The surface this antibody Fv covered on its target, a DsrE family protein from Acidithiobacillus, was a helical patch of aliphatic and tyrosine side chains, bordered by charged residues and a proline-bearing loop. Every structure and binding effect described here was predicted by computation, and none was measured.

Target sequence: MKQLIILVTTLNMENLVAITDIFDGARAASDDYHVEIILTGESGIIATLQAAENGLDVKLMYSIYESMRTAKSSGVKINICERSIEWCNLNNNKLIPEIDSIVSSQYIMERSTPDTYVVYL

Starting design: VH: EVQLVQSGAEVKKPGSSVKVSCKASGGTFSDHGYSWVRQAPGQGLEWMGVIDRMYDFINYAQKFQGRVTITADESTSTAYMELSSLRSEDTAVYYCARERPYSYYPDALLYWGQGTLVTVSS VL: NFMLTQPHSVSESPGKTVTISCTRSSGNNDRNYVQWYQQRPGSAPTTVIYDDNKRPSGVPDRFSGSIDSSSNSASLTISGLKTEDEADYYCQSADTSLLIAVFGGGTKLTVL

The two are predicted to dock like this:
Amino acid sequence: MKQLIILVTTLNMENLVAITDIFDGARAASDDYHVEIILTGESGIIATLQAAENGLDVKLMYSIYESMRTAKSSGVKINICERSIEWCNLNNNKLIPEIDSIVSSQYIMERSTPDTYVVYL
Amino acid sequence: EVQLVQSGAEVKKPGSSVKVSCKASGGTFSDHGYSWVRQAPGQGLEWMGVIDRMYDFINYAQKFQGRVTITADESTSTAYMELSSLRSEDTAVYYCARERPYSYYPDALLYWGQGTLVTVSS
Amino acid sequence: NFMLTQPHSVSESPGKTVTISCTRSSGNNDRNYVQWYQQRPGSAPTTVIYDDNKRPSGVPDRFSGSIDSSSNSASLTISGLKTEDEADYYCQSADTSLLIAVFGGGTKLTVL
């Protein structure tokens, strides 16, 4: 089965459907691919329990986390880039359990093989 | 089929400590947060603190900071609340309560223990 | 942090509808969930509404919850009142900055 990496750089926090569509789309793609989502850049802001202190709506965050869990139940992996942690100032934050691991830029480059599709969002 | 079964009633002297247990059954113990809530005679519900093993988080209400210790033993699926330096005002029914799955904040308490009466008298 | 204010008591006849209010002193109920607990005399609390308007399994559909953002309040509505609904009712929400739970003072419902 082929690999699909979805790189997420920004999220429109004013549009819940656009955010949940990312995870729902990854779930749907898992029928044909081994799917991995990597949170990069500003998108890492959703990876912390302190999201409300960063100006995020609590009810919105519960909806996002539920869509992440639904995607993971189908085998989607959800990782965060170490530079996204630095960019979002999350070094002192506890990551939500929906995040499978922290990955490096080198990891992303090493995964860029002929059998791997990479999509930027 | 979630059940929270608490230890029995206790009579304590002022200045002593009490440790109340809360054994959980149904589901995976470490996937949930456990809050402690007390109710003095004729009074309302008062939140004391929470332990959440999924997020490795413990927090206490300011009123009890320094006197309360909340712990958990995953091997026995049991949460504990210990209150020290007891006073007559600590006479109350102490409840444990389990949060809903994936509770990121101490907001929804879905299951409650039967309560443990602690009487502090000289 | 904030306070949740409830009426001290409400009463209504069997078969009628009652609404119990819960007003948040600061922050927004639009952004934070509200829970409702029932406590019959001599018993432990039980959860009748969570996440504003959801009923746990086994709670009758005559219990409903709602949010009014203009007044920053939540309401528990009980229709078709039965004598067994006579209890104390507490609302609760979280302070997500302090990571604590905040309870309202409770409302005694009398069914006459």
């Amino acid at each position: 089965m082929k690999q699909l990496i979805i790189l997420v750089t920004t999220l429109n926090m004013e549009n819940l459907v656009a955010i949940t569509d990312i995870f729902d789309g990854a779930r749907a793609a898992s029928d044909d691919y081994h799917v991995e989502i990597i949170l990069t850049g500003e998108s890492g802001i959703i990876a912390t329990l302190q999201a409300a202190e960063n100006g995020l709506d609590v009810k919105l965050m519960y909806s996002i986390y539920e869509s992440m869990r639904t995607a993971k139940s189908s085998g989607v992996k959800i990782n965060i880039c170490e530079r996204s942690i630095e960019w979002c100032n999350l070094n002192n934050n506890k990551l939500i359990p929906e995040i499978d691991s922290i990955v490096s830029s080198q990891y992303i480059m090493e995964r860029s093989t002929p059998d791997t599709y990479v999509v930027y969002l | 089929e979630v059940q929270l079964v608490q230890s029995g009633a206790e009579v304590k002297k002022p200045g002593s400590s009490v440790k109340v247990s809360c054994k959980a059954s149904g589901g995976t113990f470490s996937d949930h947060g456990y809050s402690w809530v007390r109710q003095a005679p004729g009074q309302g519900l008062e939140w004391m603190g929470v332990i959440d093993r999924m997020y490795d988080f413990i927090n206490y209400a300011q009123k009890f900071q320094g006197r309360v210790t909340i712990t958990a033993d995953e091997s026995t699926s049991t949460a504990y609340m210990e209150l020290s330096s007891l006073r007559s005002e600590d006479t109350a029914v102490y409840y444990c309560a389990r949060e809903r799955p994936y509770s990121y904040y101490p907001d929804a308490l879905l299951y409650w223990g039967q309560g443990t009466l602690v009487t502090v008298s000289s | 942090n904030f306070m949740l204010t409830q009426p001290h008591s409400v009463s209504e006849s069997p078969g009628k509808t009652v609404t119990i209010s819960c007003t948040r002193s600061s922050g927004n109920n639009d952004r934070n969930y509200v829970q409702w607990y029932q406590q019959r005399p001599g018993s432990a609390p039980t959860t009748v509404i969570y996440d504003d308007n959801k009923r746990p399994s086994g709670v009758p559909d005559r219990f409903s919850g709602s949010i009014d953002s203009s007044s920053n309040s939540a309401s528990l509505t009980i229709s078709g009142l039965k004598t067994e609904d006579e209890a104390d009712y507490y609302c609760q929400s979280a302070d997500t900055s302090l990571l604590i739970a905040v309870f309202g003072g409770g409302t005694k419902l009398t069914v006459l």

Numbering is sequential along each chain and follows no antibody scheme. Binder residues are marked heavy or light, and all others belong to the target.

In the starting design, CDR-H3 lay over L49, V58, Y62, Y65 and R69. CDR-H2 reached L49 and the loop carrying K94 and P97, while the light chain met D57, V58, K59 and Y62. Each variant was built on and compared with the template, the best design up to that point.

## Variant 1: heavy Y104V

Heavy Y104, in CDR-H3, rested against L49, Y62 and Y65, hydrogen bonding to R69 and E98 through its side chain and to Y62 through its backbone. What the change to valine did in the prediction, basically, was leave binding about as it was.

Valine kept the packing partners and the backbone bond, while heavy Y55 picked up E98 and heavy F57 met L49, which may have offset the lost hydroxyl. The template kept its tyrosine.

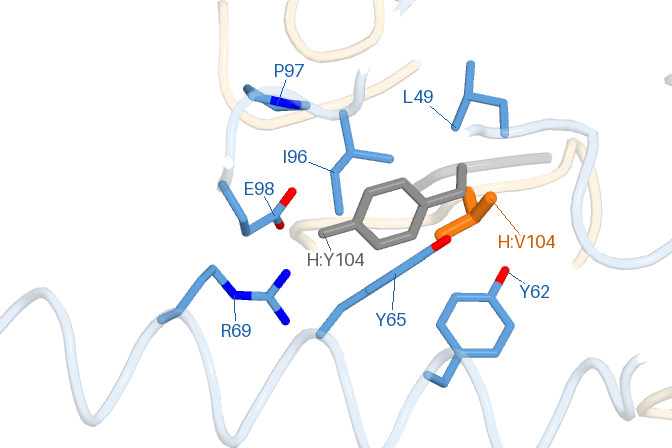
Heavy Y104V, with the old side chain in gray, the new one in orange, and target residues including L49, Y62, Y65 and E98 in blue. Only one of the repeated predictions is pictured each time, with dashes for its possible hydrogen bonds; the text goes by what most predictions agree on, which may be fewer bonds.

## Variant 2: heavy Y102K + heavy Y105V + light Y33D

Heavy Y102 lay against R69, heavy Y105 touched V58 and Y62 and hydrogen bonded to the L49 backbone, and light Y33 covered K59 and Y62. Adding these changes was expected to make binding far weaker.

The variant could not be placed reliably on the target and was dropped. Removing so much aromatic surface probably undermined the packing, though no single change could be blamed.

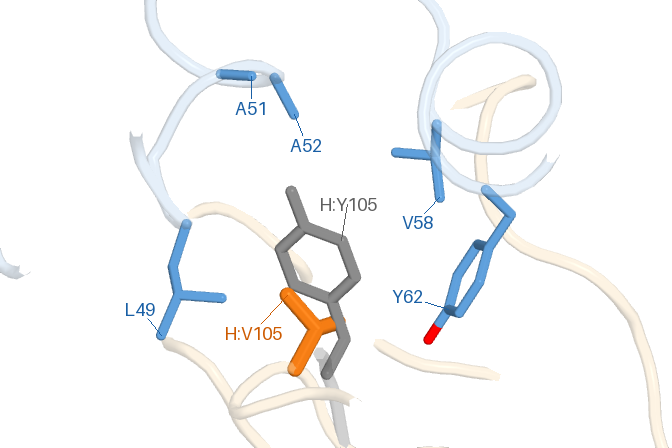
Heavy Y105V near L49, V58 and Y62, with the variant laid onto the template's pose.

## Variant 3: heavy R100L + heavy Y104D + light D52E

Heavy R100 leaned on Y62, heavy Y104 sat among L49, Y62 and Y65, and light D52, in CDR-L2, formed a salt bridge with K59. Our model estimated that the combination diminished binding, so the template stood.

There was no dependable structure to inspect. A carboxylate in the largely hydrophobic spot at heavy 104 was a plausible cost, but either of the other changes could have contributed.

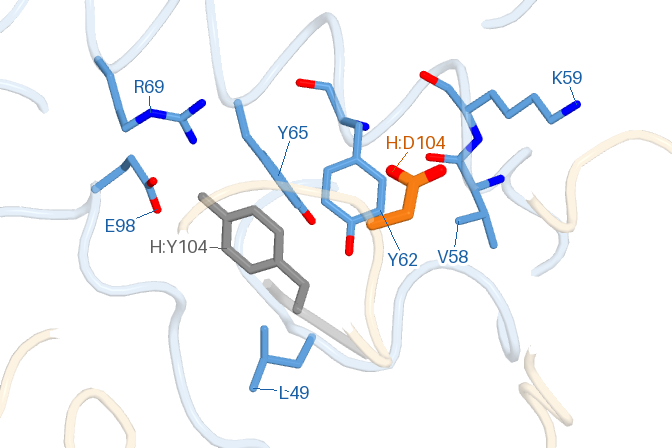
Heavy Y104D superimposed on the template's pose, beside L49, Y62, Y65 and R69.

## Variant 4: light D30G

Light D30, in CDR-L1, only grazed D57 and K59. Removing its side chain basically left predicted binding where it was, and the template was unchanged.

The glycine backbone hydrogen bonded to K59. Elsewhere, heavy Y104 reached P97, and backbone bonds from heavy Y55 and heavy D56 to K94 replaced the latter's salt bridge. These gains and losses may have roughly cancelled.

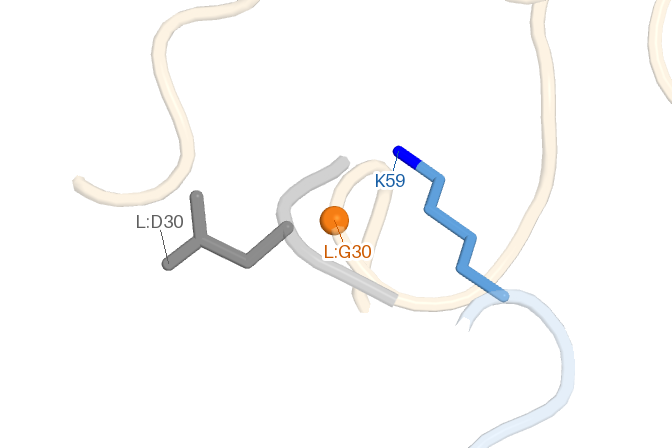
Light D30G next to target K59.

## Variant 5: heavy M54Y + light D30G + light T96S

Heavy M54, in CDR-H2, lay on P97, light D30 skimmed D57 and K59, and light T96, in CDR-L3, touched V58. Adding the three changes was predicted to make binding far tighter, and this variant became the template.

Heavy Y54 packed against P97 and E98 and hydrogen bonded to E98. Its neighbour, heavy Y55, gained contact with I96 and hydrogen bonds to R69 and E98. Light G30 and light S96 made only glancing contact. A ring against proline and a hydroxyl near a carboxylate offered a plausible explanation, but the tyrosine was never introduced alone, so the gain belonged to the set.

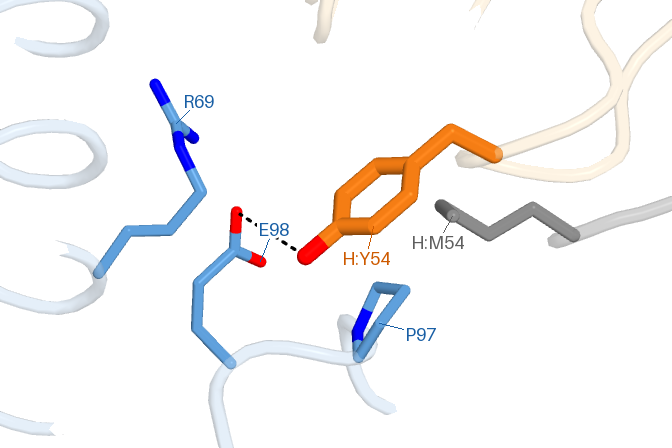
Heavy M54Y with target R69, P97 and E98.

## Variant 6: light Y33L

Light Y33, in CDR-L1, lay across K59 and Y62. Our model estimated that leucine there greatly diminished binding, and the change was not kept.

No trustworthy arrangement of the complex emerged. Leucine is hydrophobic but shorter and branched, so it probably could not replace a flat ring against the lysine chain and the target's tyrosine.

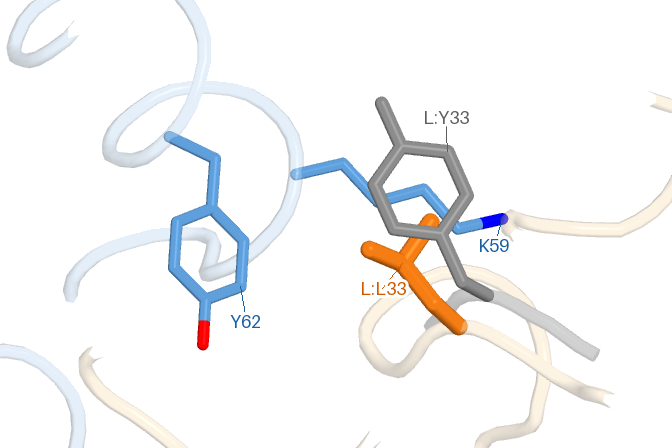
Light Y33L beside target K59 and Y62.

## Variant 7: heavy Y105M

In this template, heavy Y105 of CDR-H3 touched V58 and Y62 but no longer bonded to the L49 backbone. What methionine did, basically, was boost predicted binding, and it was carried forward.

Heavy M105 kept the same packing partners and added a backbone hydrogen bond to Y62. With the hydroxyl apparently idle, a flexible hydrophobic chain may have let the loop settle more comfortably.

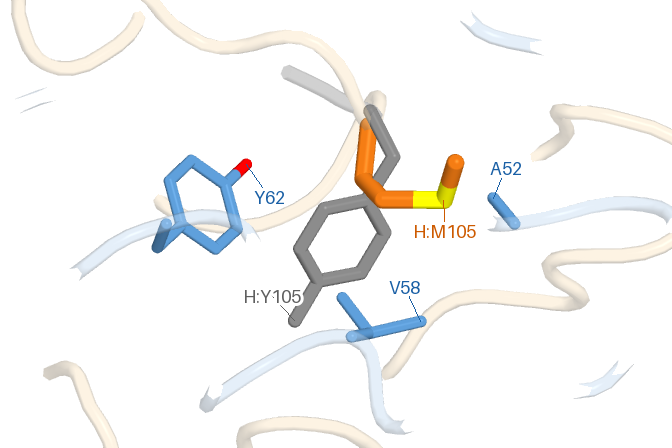
Heavy Y105M among target A52, V58 and Y62.

## Variant 8: light G30M

Light G30 now hydrogen bonded to K59 through its backbone. Putting methionine there was expected to make binding much weaker, so glycine stayed.

The model found no convincing placement. Since aspartate and glycine had performed alike earlier, the likely trouble was methionine's length or hydrophobicity, more than a strict need for glycine.

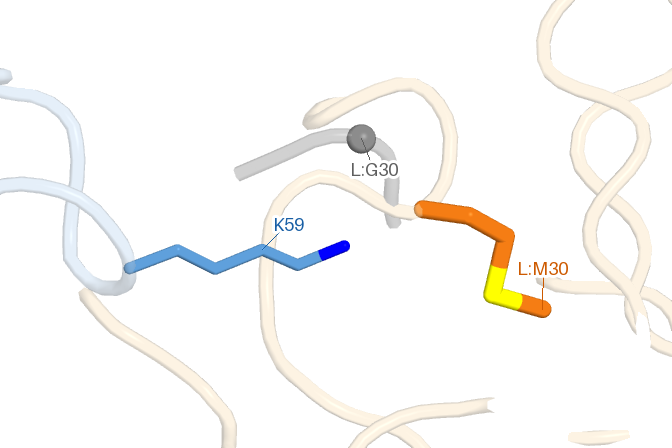
Light G30M near K59, overlaid on the template's pose.

## Variant 9: heavy S103D

Heavy S103, in CDR-H3, made a hydrogen bond to Y62. Our model estimated that aspartate sharply diminished binding, and the template kept serine.

The new contacts could not be established. Aspartate cannot donate a hydrogen bond as serine does, and its charge may have been unwelcome where heavy D107 already engaged the same tyrosine.

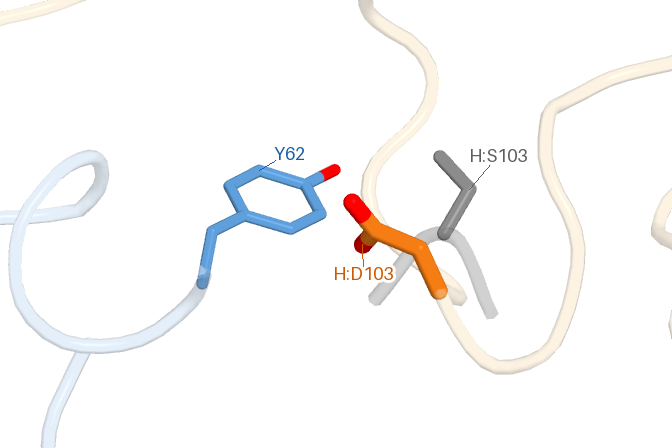
Heavy S103D beside Y62, with the variant laid onto the template's pose.

## Variant 10: light Y33E

Glutamate replaced light Y33, the ring covering K59 and Y62. What this did, basically, was reduce computed binding by a wide margin, and it was discarded.

Although it might have paired with K59, the glutamate held no stable contact with the target. Heavy R100 and heavy S103 lost Y62 and heavy Y55 lost I96, while heavy Y104 gained A51. Together with the leucine result, this suggested that the ring helped organize the interface around Y62.

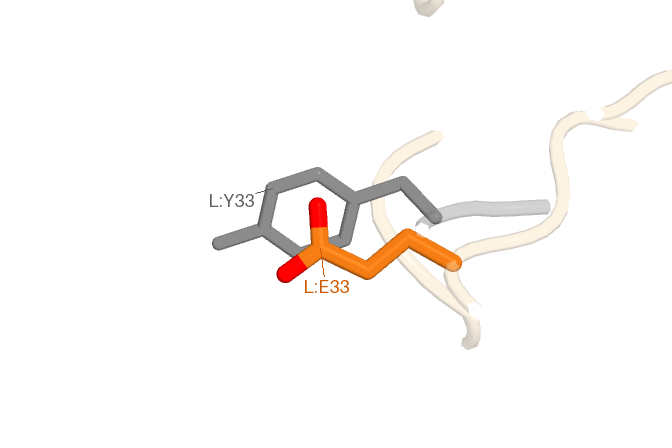
Light Y33E, with the old binder laid onto the new pose and no target residue near enough to draw.

## Variant 11: heavy F57P + heavy R100N + light N32I

Heavy F57 brushed L49, heavy R100 pressed against Y62, and light N32 was just within reach of V58 and K59. Adding these changes was predicted to make binding far weaker, and none was retained.

The complex was too uncertain to interpret. Proline might have distorted CDR-H2, and asparagine lacks arginine's reach, but the three effects could not be separated.

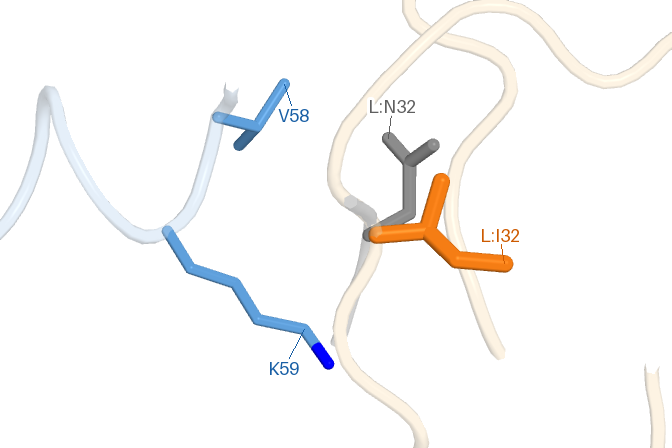
Light N32I near V58 and K59, superimposed on the template's pose.

## Variant 12: heavy Y54R + heavy Y104T + light R31G

Heavy Y54 held P97 and E98. Heavy Y104 now nestled among L49, V58, M61, Y62 and Y65 and bonded to the V58 backbone. Light R31 lay on D57 and hydrogen bonded to the backbones of G55, V58 and K59. Our model estimated that replacing all three greatly diminished binding, leaving the template in place.

No reliable structure resulted. Lost aromatic packing and a looser CDR-L1 backbone were both possible causes.

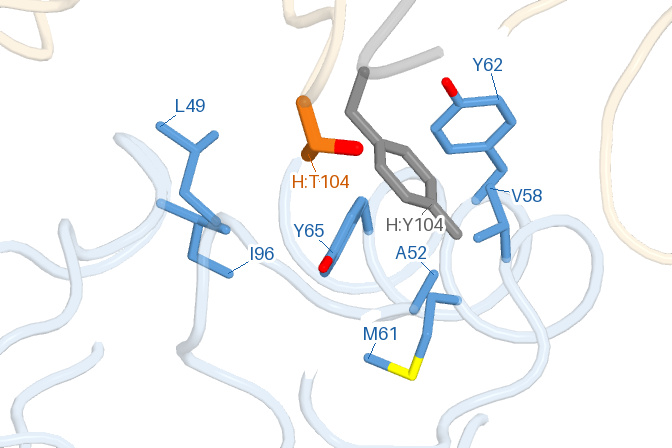
Heavy Y104T with target L49, V58, M61, Y62 and Y65.

## Variant 13: heavy Y54N + heavy D107L + light G30Y

Heavy Y54 engaged P97 and E98, heavy D107 touched and hydrogen bonded to Y62, and the light G30 backbone bonded to K59. Basically, these changes caused a large drop in predicted binding, and they were set aside.

The binder's position was unresolved. Any of them could have mattered, since they respectively removed a ring, took away a hydrogen bond acceptor and added bulk where methionine had fared badly.

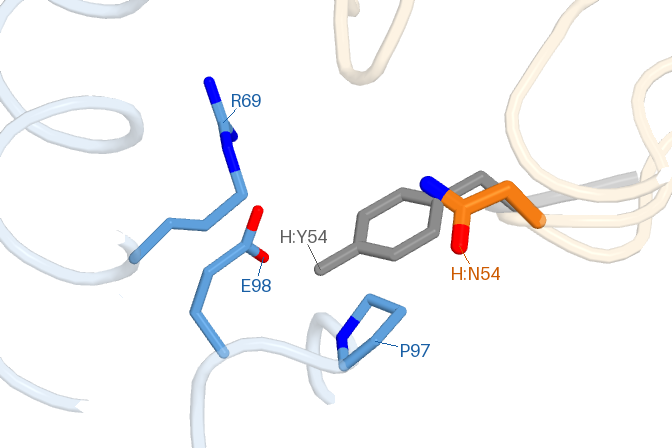
Heavy Y54N overlaid on the template's pose, near R69, P97 and E98.

## Variant 14: heavy Y54D

Heavy Y54 rested on P97 and E98 and hydrogen bonded to the latter. Introducing aspartate alone was expected to make binding far weaker, so tyrosine remained.

Without a credible pose, the reason could only be inferred. Aspartate offers little surface to P97, which both methionine and tyrosine had covered, and its charge probably repelled E98.

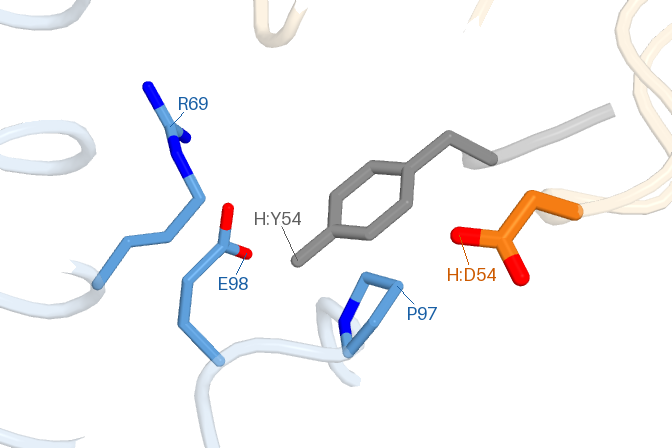
Heavy Y54D beside R69, P97 and E98, laid onto the template's pose.

## Variant 15: heavy R100V

Heavy R100, near the start of CDR-H3, packed against Y62. Our model estimated that valine severely diminished binding, and arginine was kept.

The prediction did not settle on a clear complex. A short, branched side chain probably could not reach Y62 or support the loop as arginine did. Leucine and asparagine here had also appeared in poorer variants, though only alongside other changes.

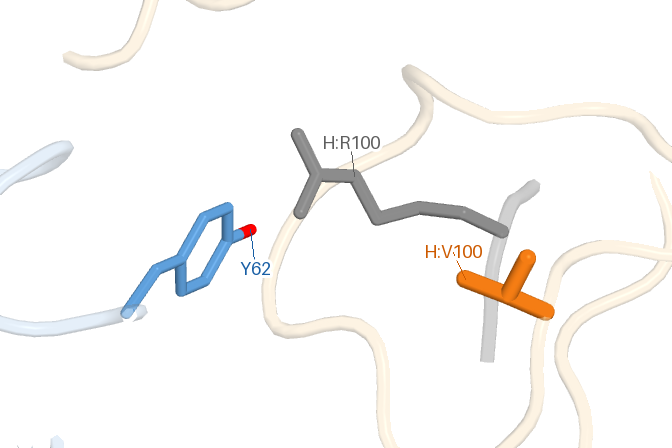
Heavy R100V next to target Y62.

## Variant 16: light R31Q

Light R31 lay against D57, bonded through its side chain to the G55 backbone, and paired backbone to backbone with V58 and K59. What glutamine did in the model, basically, was boost binding, making this variant the template.

Light Q31 lost the G55 bond but kept the rest. Heavy R100 gained a hydrogen bond to Y62, and light L99 came against E53. A shorter, neutral side chain near K59 may have allowed a closer fit while preserving the backbone pairing.

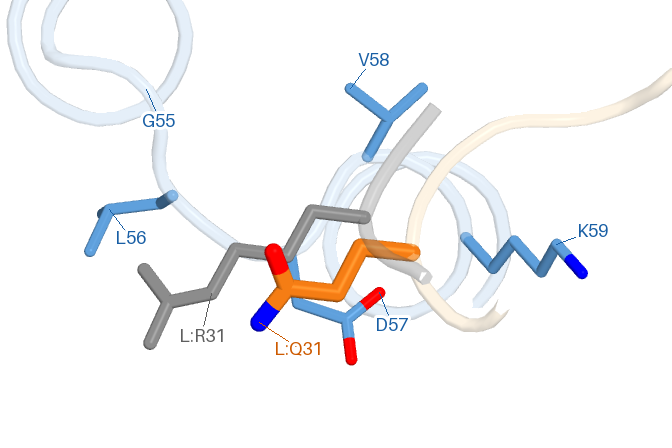
Light R31Q along the target stretch from G55 to K59.

## Variant 17: light N32D

Light N32, in CDR-L1, made only marginal contact with V58 and K59. Changing it to aspartate was expected to make binding little different, and it was not adopted.

Aspartate stayed just as peripheral, forming no salt bridge with K59, and light N29 lost its backbone bond to that lysine. The similar shape and scant contact probably explained the indifference.

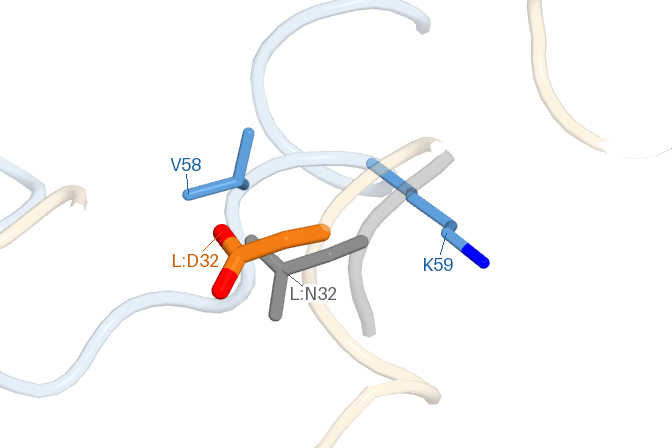
Light N32D with target V58 and K59.

## The best design

Variant 16 was the best overall and was predicted to bind far better than the start, with a confidently modelled interface. It carried heavy M54Y + heavy Y105M + light D30G + light R31Q + light T96S.

Final design: VH: EVQLVQSGAEVKKPGSSVKVSCKASGGTFSDHGYSWVRQAPGQGLEWMGVIDRYYDFINYAQKFQGRVTITADESTSTAYMELSSLRSEDTAVYYCARERPYSYMPDALLYWGQGTLVTVSS VL: NFMLTQPHSVSESPGKTVTISCTRSSGNNGQNYVQWYQQRPGSAPTTVIYDDNKRPSGVPDRFSGSIDSSSNSASLTISGLKTEDEADYYCQSADSSLLIAVFGGGTKLTVL

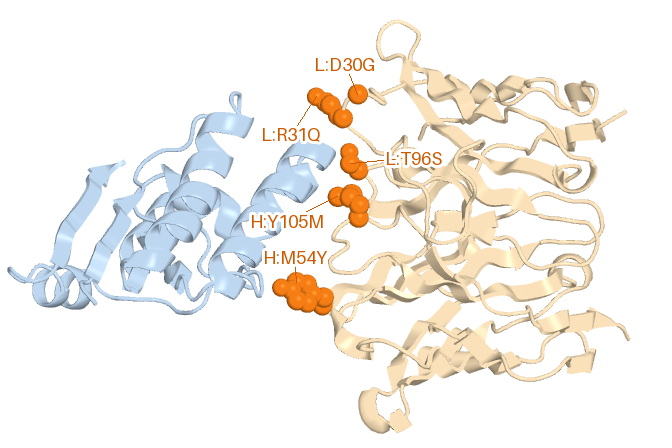
The whole final complex, with the target in pale blue, the binder in pale orange and side chains that differ from the start as orange spheres.

## What the target wanted

The predictions favored a binder that surrounded Y62, with a long arginine at heavy 100, a small hydroxyl at heavy 103, a flexible hydrophobic methionine at heavy 105 and an aromatic ring at light 33. Heavy D107 also bonded to Y62 but was never changed alone. Heavy 104 filled the neighbouring hydrophobic patch, where valine did about as well as tyrosine in the starting design.

On one flank, the predictions favored tyrosine at heavy 54, working beside heavy Y55 against P97 and E98. On the other, they favored CDR-L1 backbone bonds to V58 and K59, with a small residue at light 30 and glutamine over arginine at light 31, while light D52 supplied a salt bridge to K59.

The changes they argued against were acidic side chains at heavy 54, heavy 103 or light 33, leucine in place of the light 33 ring, valine at heavy 100, and a long hydrophobic side chain at light 30.